Target, (R)-specific enoyl-CoA hydratase: MSAQSLEVGQKARLSKRFGAAEVAAFAALSEDFNPLHLDPAFAATTAFERPIVHGMLLASLFSGLLGQQLPGKGSIYLGQSLSFKLPVFVGDEVTAEVEVTALREDKPIATLTTRIFTQGGALAVTGEAVVKLP

Starting nanobody (VHH): QVQLVESGGGLVQSGDSLRLSCTASGRTSRIENMGWYRQAPGKRRELVADISIDGSTDYADSVKGRFTISRDNTKDTVYLQMNSLKPEDTAVYYCNAGLKGRSDAYWGKGTQVTVSS

Structure prediction before any mutation:
Amino acid sequence: MSAQSLEVGQKARLSKRFGAAEVAAFAALSEDFNPLHLDPAFAATTAFERPIVHGMLLASLFSGLLGQQLPGKGSIYLGQSLSFKLPVFVGDEVTAEVEVTALREDKPIATLTTRIFTQGGALAVTGEAVVKLP
Amino acid sequence: QVQLVESGGGLVQSGDSLRLSCTASGRTSRIENMGWYRQAPGKRRELVADISIDGSTDYADSVKGRFTISRDNTKDTVYLQMNSLKPEDTAVYYCNAGLKGRSDAYWGKGTQVTVSS
């Protein structure tokens, strides 16, 4: 945590590529073995045509941003809403972004907008996090 | 193959309104979401507003209550009504379309919005 207090409008970003190995690891951790994520032959029969990254694996980047960067170490995740707009294909790089949108004065609680952008820059995931500040 | 053409930008004064429109042409049947992004000098391109085919919307916090995104699916057109404009809204505004089943996005060439005090 920096010496300065949080301000509305502060942002943090993280870029990451999820390859087949990362997706398989998440499948094992989450018990989500849906062939849409894992089986190219199955995915080829769907509108996506290629395997897509689990929506919840994409959203896991928000946990990294909130816990490591903004607000950072010691933050406690209290709530999260998510909407999935576009797929992210296995092998693509994404950019996750969080932005402080509200700070309560009566309690150490922050609200942040949480978004994932595709490799091409379009909005793939949007939502809101509520965290308790360290 | 989708082409996006923006219109409606210009020079206005603080407090004024503008309405941007963006029409998609070509193979538009797969369009899932359309949106507006903006880029001011020296800043990253940022989301302004997004609208999905089912009508759900997402807005940057800085524009909530002032900007309204809407779409006409029969014309493959998205609109951004910008009210109570501020100098900090000055940017090039880009239209974007995301396609169902693809992570690629299509972008317009952008339209300049300049808000003077």

The site spreads across strands and loops of the target. Leu86, Phe89, Phe117 and Leu123 offer hydrophobic surface, with Lys11, Arg13, Lys85, Asp92 and Arg115 supplying charge. The nanobody meets it with all three CDR loops and with framework residues, including Tyr37, Leu47 and Trp107. Numbering runs sequentially along each chain rather than by an antibody scheme.

Every structure here is predicted, and every verdict on binding is computed from those structures, not measured. Each candidate is built on the current lead, initially the starting nanobody, and compared with it. Substitutions always refer to the binder.

The first candidate carries D50W in CDR2, where Asp50 rests against the target's Leu123. The result is a large predicted loss. The model cannot place this binder reliably, so there are no new contacts to read. Tryptophan can suit a leucine neighbour, but its ring system probably needs more room than this spot offers.

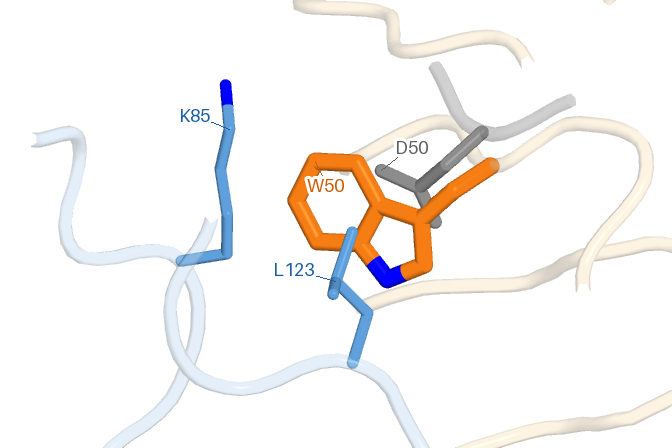
D50W is shown near the target's Lys85 and Leu123, with the old side chain gray, the new one orange and target residues blue. Here and below, any dashes link polar atoms that lie close in one sampled model; some don't hold up in repeat predictions, and the text doesn't count them.

Next comes E32I in CDR1, replacing a glutamate that lies against the target's Leu86. This gives a predicted loss. Ile32 still meets Leu86, and the binder's Asp50 gains a salt bridge to the target's Lys85. However, neighbouring Asn33 loses its contact with Leu86 and its hydrogen bond to the target's Leu123 backbone, while the binder's Ser56 lets go of Lys85. Isoleucine branches close to the backbone, which may disturb the loop.

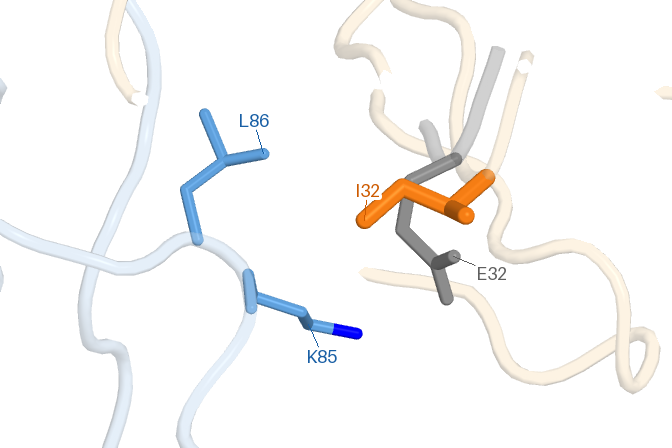
E32I is shown with the target's Lys85 and Leu86.

G98L and A105P arrive together in CDR3. Gly98 grazes the target's Leu86, and Ala105 brushes its Gly120 and Ala122. A large predicted loss follows, with no dependable docking arrangement. Leucine adds bulk and proline restricts the backbone, so either could distort the loop.

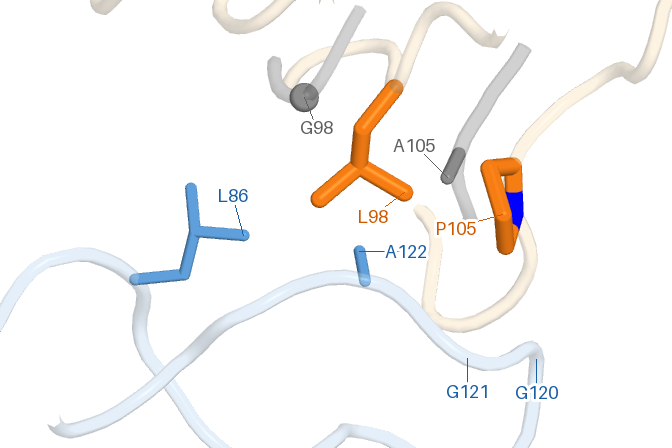
G98L and A105P are shown with the target's Leu86, Gly120, Gly121 and Ala122.

N96R changes a CDR3 asparagine that makes only glancing contact with the target's Ala122. The predicted loss is large, and the binder's position becomes uncertain. A long, charged arginine is probably hard to accommodate beside this nonpolar patch. Light contact does not necessarily mean spare room.

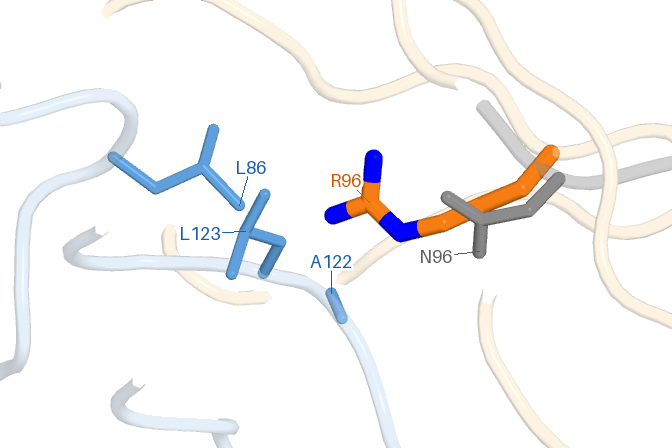
N96R is shown with the target's Leu86, Ala122 and Leu123.

Another CDR3 candidate combines G98E and G101I. Gly98 sits at the edge of the target's Leu86, while Gly101 skims its Ala47, Phe48, Pro87 and Phe89. The pair brings a large predicted loss and no trustworthy complex. The glycines may permit a close approach or a particular bend, though their roles cannot be separated here.

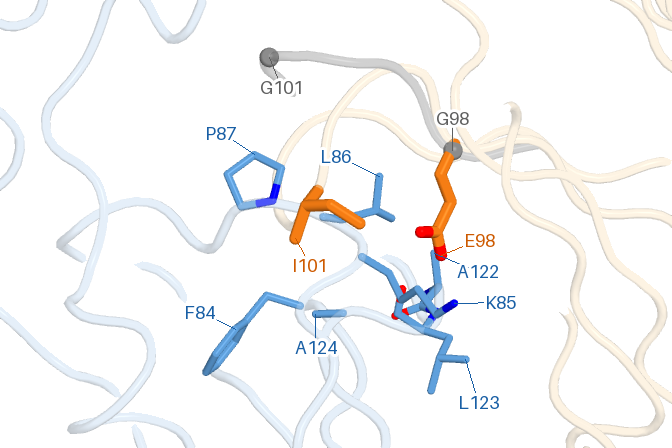
G98E and G101I are laid onto the earlier design's pose, near target residues including Leu86, Pro87 and Leu123.

D58T in CDR2 is paired with L99Y in CDR3. Asp58 forms a salt bridge with the target's Arg115, touches its Leu123 and Thr126, and hydrogen-bonds to Thr126; Leu99 just reaches the target's Leu86. Predicted binding is essentially unchanged, and the current lead stays. Thr58 keeps the packing but neither polar interaction, Tyr99 finds no consistent partner, and the binder's Asn33 loses its hydrogen bond. The contacts do not explain why this costs so little. Those bonds may be individually modest, or the substitutions may offset each other.

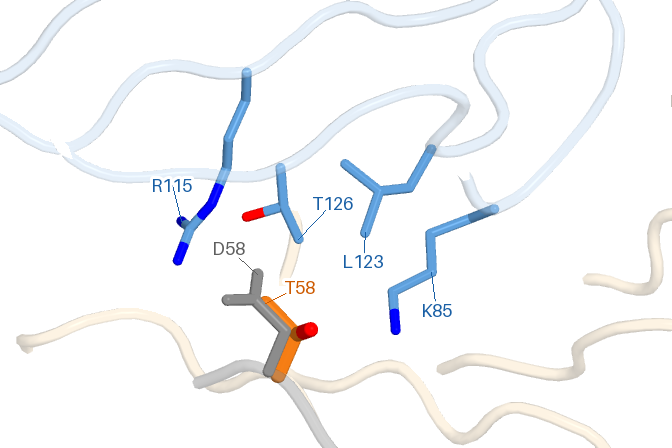
D58T is shown with the target's Arg115, Leu123 and Thr126.

N33Y is tried alongside A105P. In CDR1, Asn33 leans on the target's Leu86 and hydrogen-bonds to its Leu123 backbone, while Ala105 lies lightly against the target's Gly120 and Ala122. This candidate suffers a large predicted loss and cannot be docked with confidence. Tyrosine may crowd the space the small amide occupies, but the proline could equally be responsible.

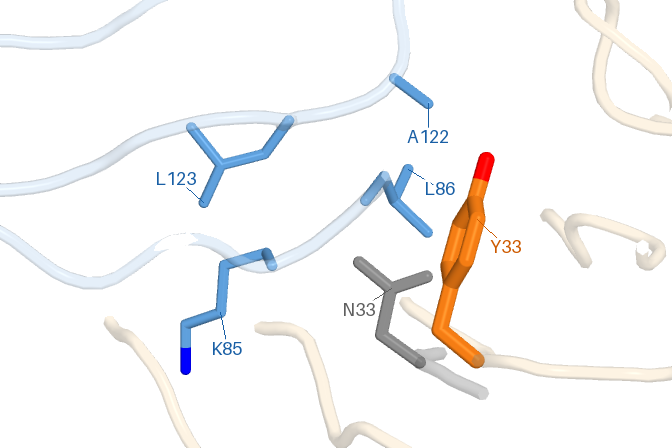
N33Y is shown with the target's Leu86, Ala122 and Leu123.

S103T adds a methyl group in CDR3. Ser103 nestles against the target's Phe89 and Thr118, hydrogen-bonds to its Asp92, and makes a backbone hydrogen bond to Thr118. The outcome is a predicted loss. Thr103 lies against the target's Pro87, Val88 and Phe89, without those hydrogen bonds. Elsewhere, the binder's Glu32 and Asn33 lose their contacts, and its Asp61 approaches the like-charged Glu99 of the target. The extra methyl seems to displace the loop and unsettle the wider interface.

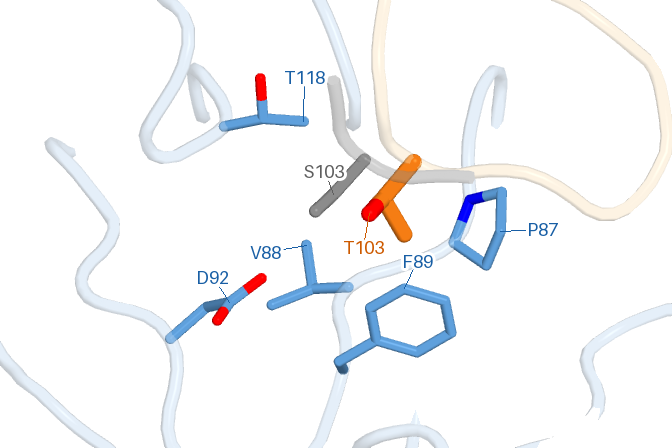
S103T is shown with the target's Pro87, Val88, Phe89, Asp92 and Thr118.

E32L returns to the CDR1 glutamate beside the target's Leu86. It yields a predicted gain and becomes the current lead. Leu32 keeps that contact, and the surrounding interactions hold. A hydrocarbon side chain plausibly suits Leu86 better than a carboxylate does. Since isoleucine loses ground here, shape must matter too: leucine branches farther from the backbone, as glutamate does, and may leave the loop undisturbed.

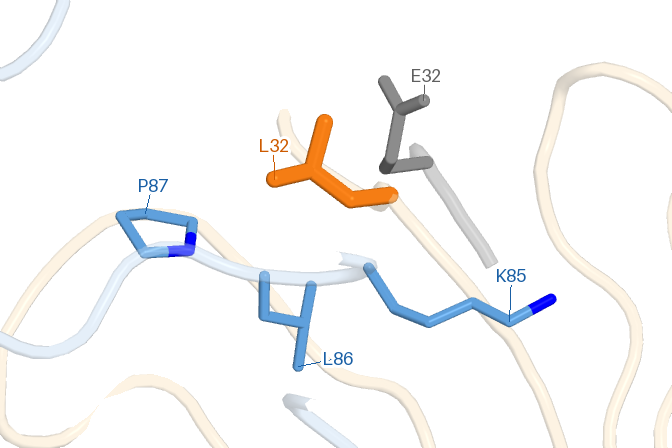
E32L is shown with the target's Lys85, Leu86 and Pro87.

R30S and I53S place serines in CDR1 and CDR2. Arg30 forms a salt bridge with the target's Glu49, whereas Ile53 has no lasting contact with the target. Together they produce a predicted gain, and both are carried forward with Leu32 in the current lead. Neither serine engages the target consistently, so the contacts do not explain the improvement, and neither can be credited alone. The salt bridge appears dispensable in this combination.

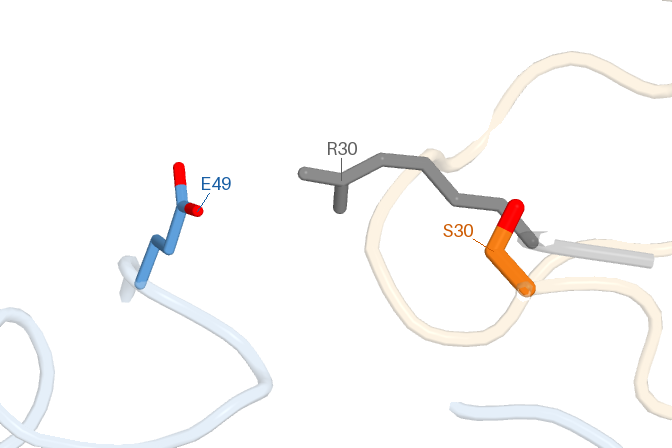
R30S is shown with the target's Glu49.

G98A makes the smallest possible addition to the CDR3 glycine that grazes the target's Leu86. It causes a large predicted loss. Ala98 presses more fully on Leu86, but the binder's Asn33 loses its hydrogen bond and its Asp61 leaves the target's Thr101. Together with the leucine and glutamate candidates, this suggests that position 98 needs glycine's tiny size or its backbone freedom.

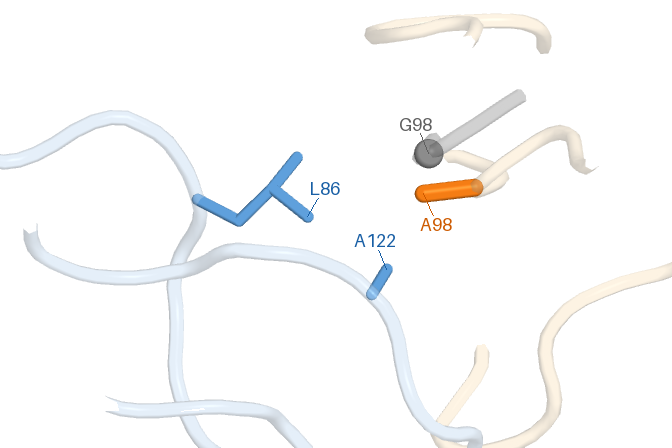
G98A is shown with the target's Leu86 and Ala122.

In CDR2, D50G is combined with S52T. Asp50 touches the target's Leu123, and Ser52, which initially hydrogen-bonds to the target's Lys85, only brushes it in the current lead. The model returns a large predicted loss, without a settled binding position. Glycine may leave a gap at Leu123, or threonine may crowd Lys85. Given the tryptophan result, a modest side chain looks safest at position 50.

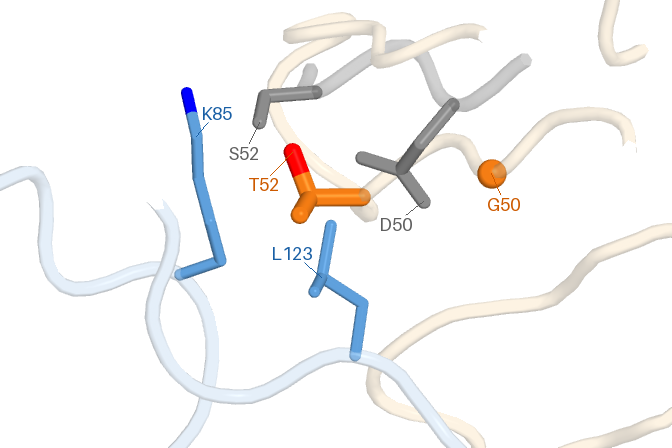
D50G and S52T are shown with the target's Lys85 and Leu123.

N33I and D58I replace polar residues flanking the target's Leu123. Asn33 bonds to its backbone and touches the target's Leu86; Asp58 meets its side chain and makes polar links to the target's Arg115 and Thr126. Here the predicted loss is large, and no reliable complex emerges. Isoleucine side chains can neither hydrogen-bond nor pair with a charge. The earlier tolerance of Thr58 casts some suspicion on Ile33, without isolating it.

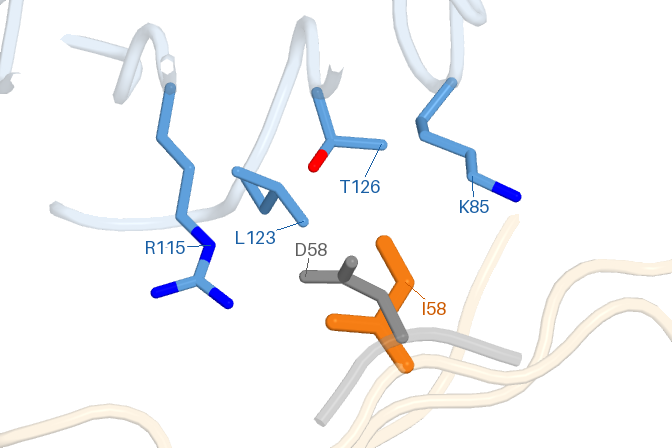
D58I is shown with the target's Lys85, Arg115, Leu123 and Thr126.

N33Q lengthens the amide that contacts the target's Leu86 and Leu123 backbone, while L99A shortens a CDR3 residue skimming the target's Leu86 and Pro87. The combination registers a predicted loss. Gln33 preserves the packing and the hydrogen bond, Ala99 still grazes Leu86, and the binder's Ala105 settles against the target's Ala122. These contacts reveal no clear cause, though the longer amide may fit less neatly or the leucine may be missed.

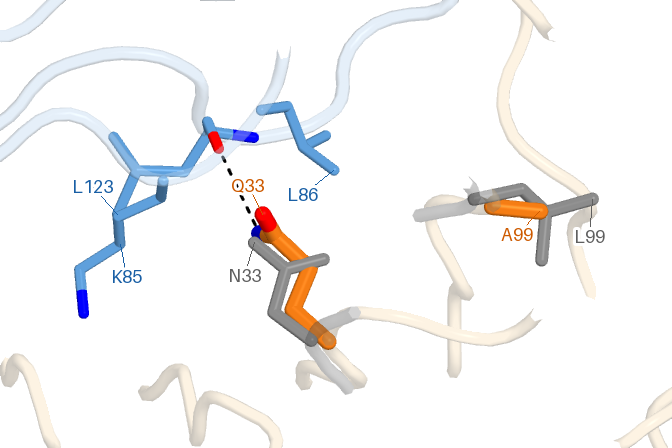
N33Q and L99A are shown with the target's Lys85, Leu86 and Leu123.

N33F alone changes the asparagine that lies against the target's Leu86 and bonds to its Leu123 backbone. A large predicted loss results, with the binder's placement unresolved. This time position 33 is isolated. Phenylalanine is bulkier and offers no hydrogen bond, so the spot probably favors a compact polar group despite its hydrophobic neighbours.

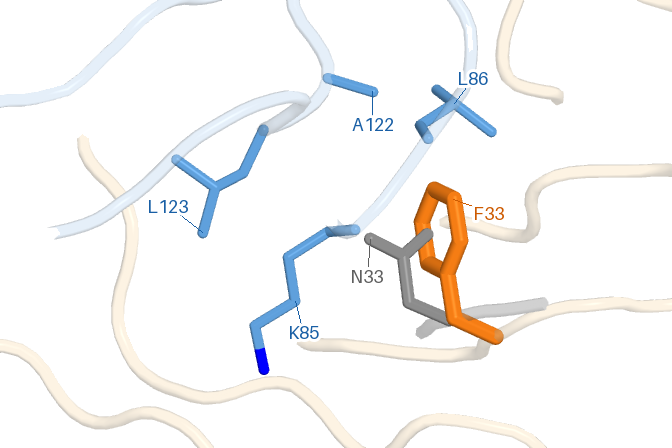
N33F is shown with the target's Leu86, Ala122 and Leu123.

Y59Q alters a CDR2 residue whose backbone hydrogen-bonds to the target's Arg115. The candidate shows a large predicted loss. The binder shifts, and Gln59 holds no regular contact. Its Leu32 moves from the target's Leu86 to Phe48 and Pro87, its Tyr37 trades the target's Phe117 for Ala122, and Asn33 loses its hydrogen bond. Glutamine has the same backbone atoms, so the tyrosine ring may help by holding this stretch of the nanobody in shape.

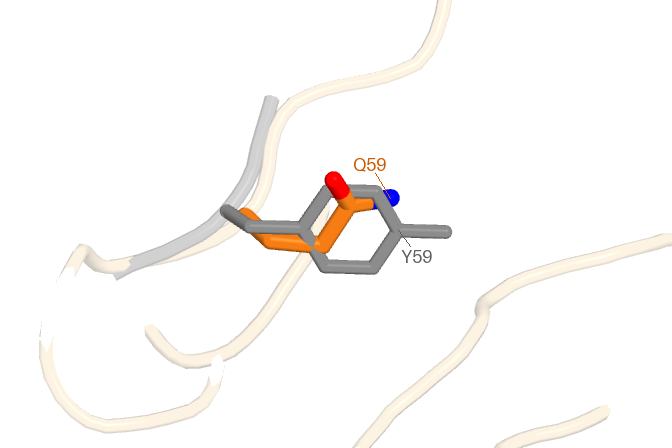
Y59Q is shown with the old binder laid onto the new pose, and no target residue is close enough to be drawn.

N33G is paired with D58E. Asn33 contacts the target's Leu86 and Leu123 backbone, and Asp58 engages its Arg115, Leu123 and Thr126. The verdict is a large predicted loss. Glu58 retains all of aspartate's interactions, whereas Gly33 only brushes Leu86 and makes no hydrogen bond. The missing asparagine is the likelier cause, although strain from the longer glutamate cannot be excluded.

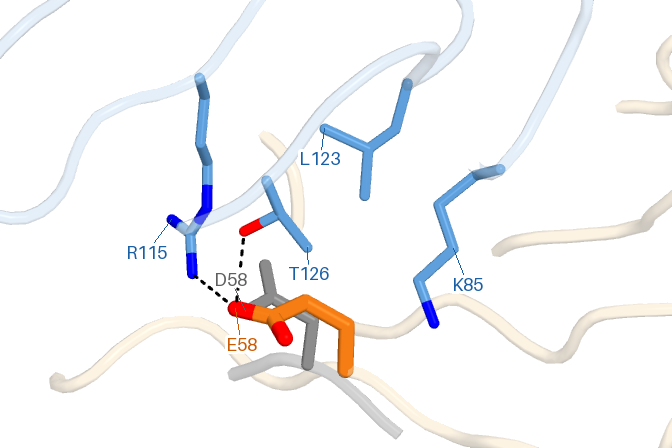
D58E is shown with the target's Lys85, Arg115, Leu123 and Thr126.

The best design overall carries R30S, E32L and I53S. It represents a large predicted gain over the start, and its modelled interface is moderately confident.

Final sequence: QVQLVESGGGLVQSGDSLRLSCTASGRTSSILNMGWYRQAPGKRRELVADISSDGSTDYADSVKGRFTISRDNTKDTVYLQMNSLKPEDTAVYYCNAGLKGRSDAYWGKGTQVTVSS

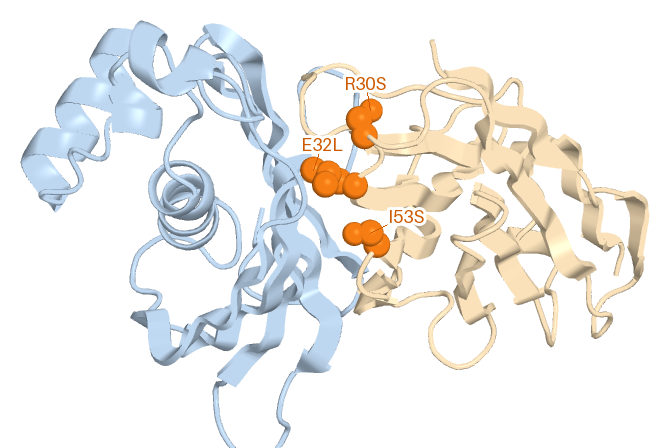
The final complex shows the target in pale blue and the binder in pale orange, with side chains that differ from the start as orange spheres.

The predictions favor a binder that fits closely around the target's Leu86 and Leu123. Leu86 is best met by leucine at binder position 32, beside a compact Asn33 that also hydrogen-bonds to the Leu123 backbone. In CDR2, the models favor keeping Asp50 against Leu123 and the aromatic Tyr59, whose backbone bonds to the target's Arg115. An acid at position 58 complements Arg115, though threonine is tolerated in one pairing. In CDR3, they favor Asn96, Gly98 and a small hydroxyl-bearing Ser103 beside the target's Phe89 and Asp92. Serines at 30 and 53 help as a pair, for reasons that remain unclear.

Other modelled contacts persist but are never tested by substitution: the binder's Tyr37 and Leu47 cover the target's Phe117, Glu46 pairs with Lys11, Ser56 bonds to Lys85, and Trp107 meets Gly120 and Gly121. The predictions argue against aromatic bulk at binder positions 33 and 50, branching near the backbone at 32 and 103, arginine at 96, and any side chain at 98. Proline at 105 and isoleucine at 101 are suspect, but appear only alongside other substitutions.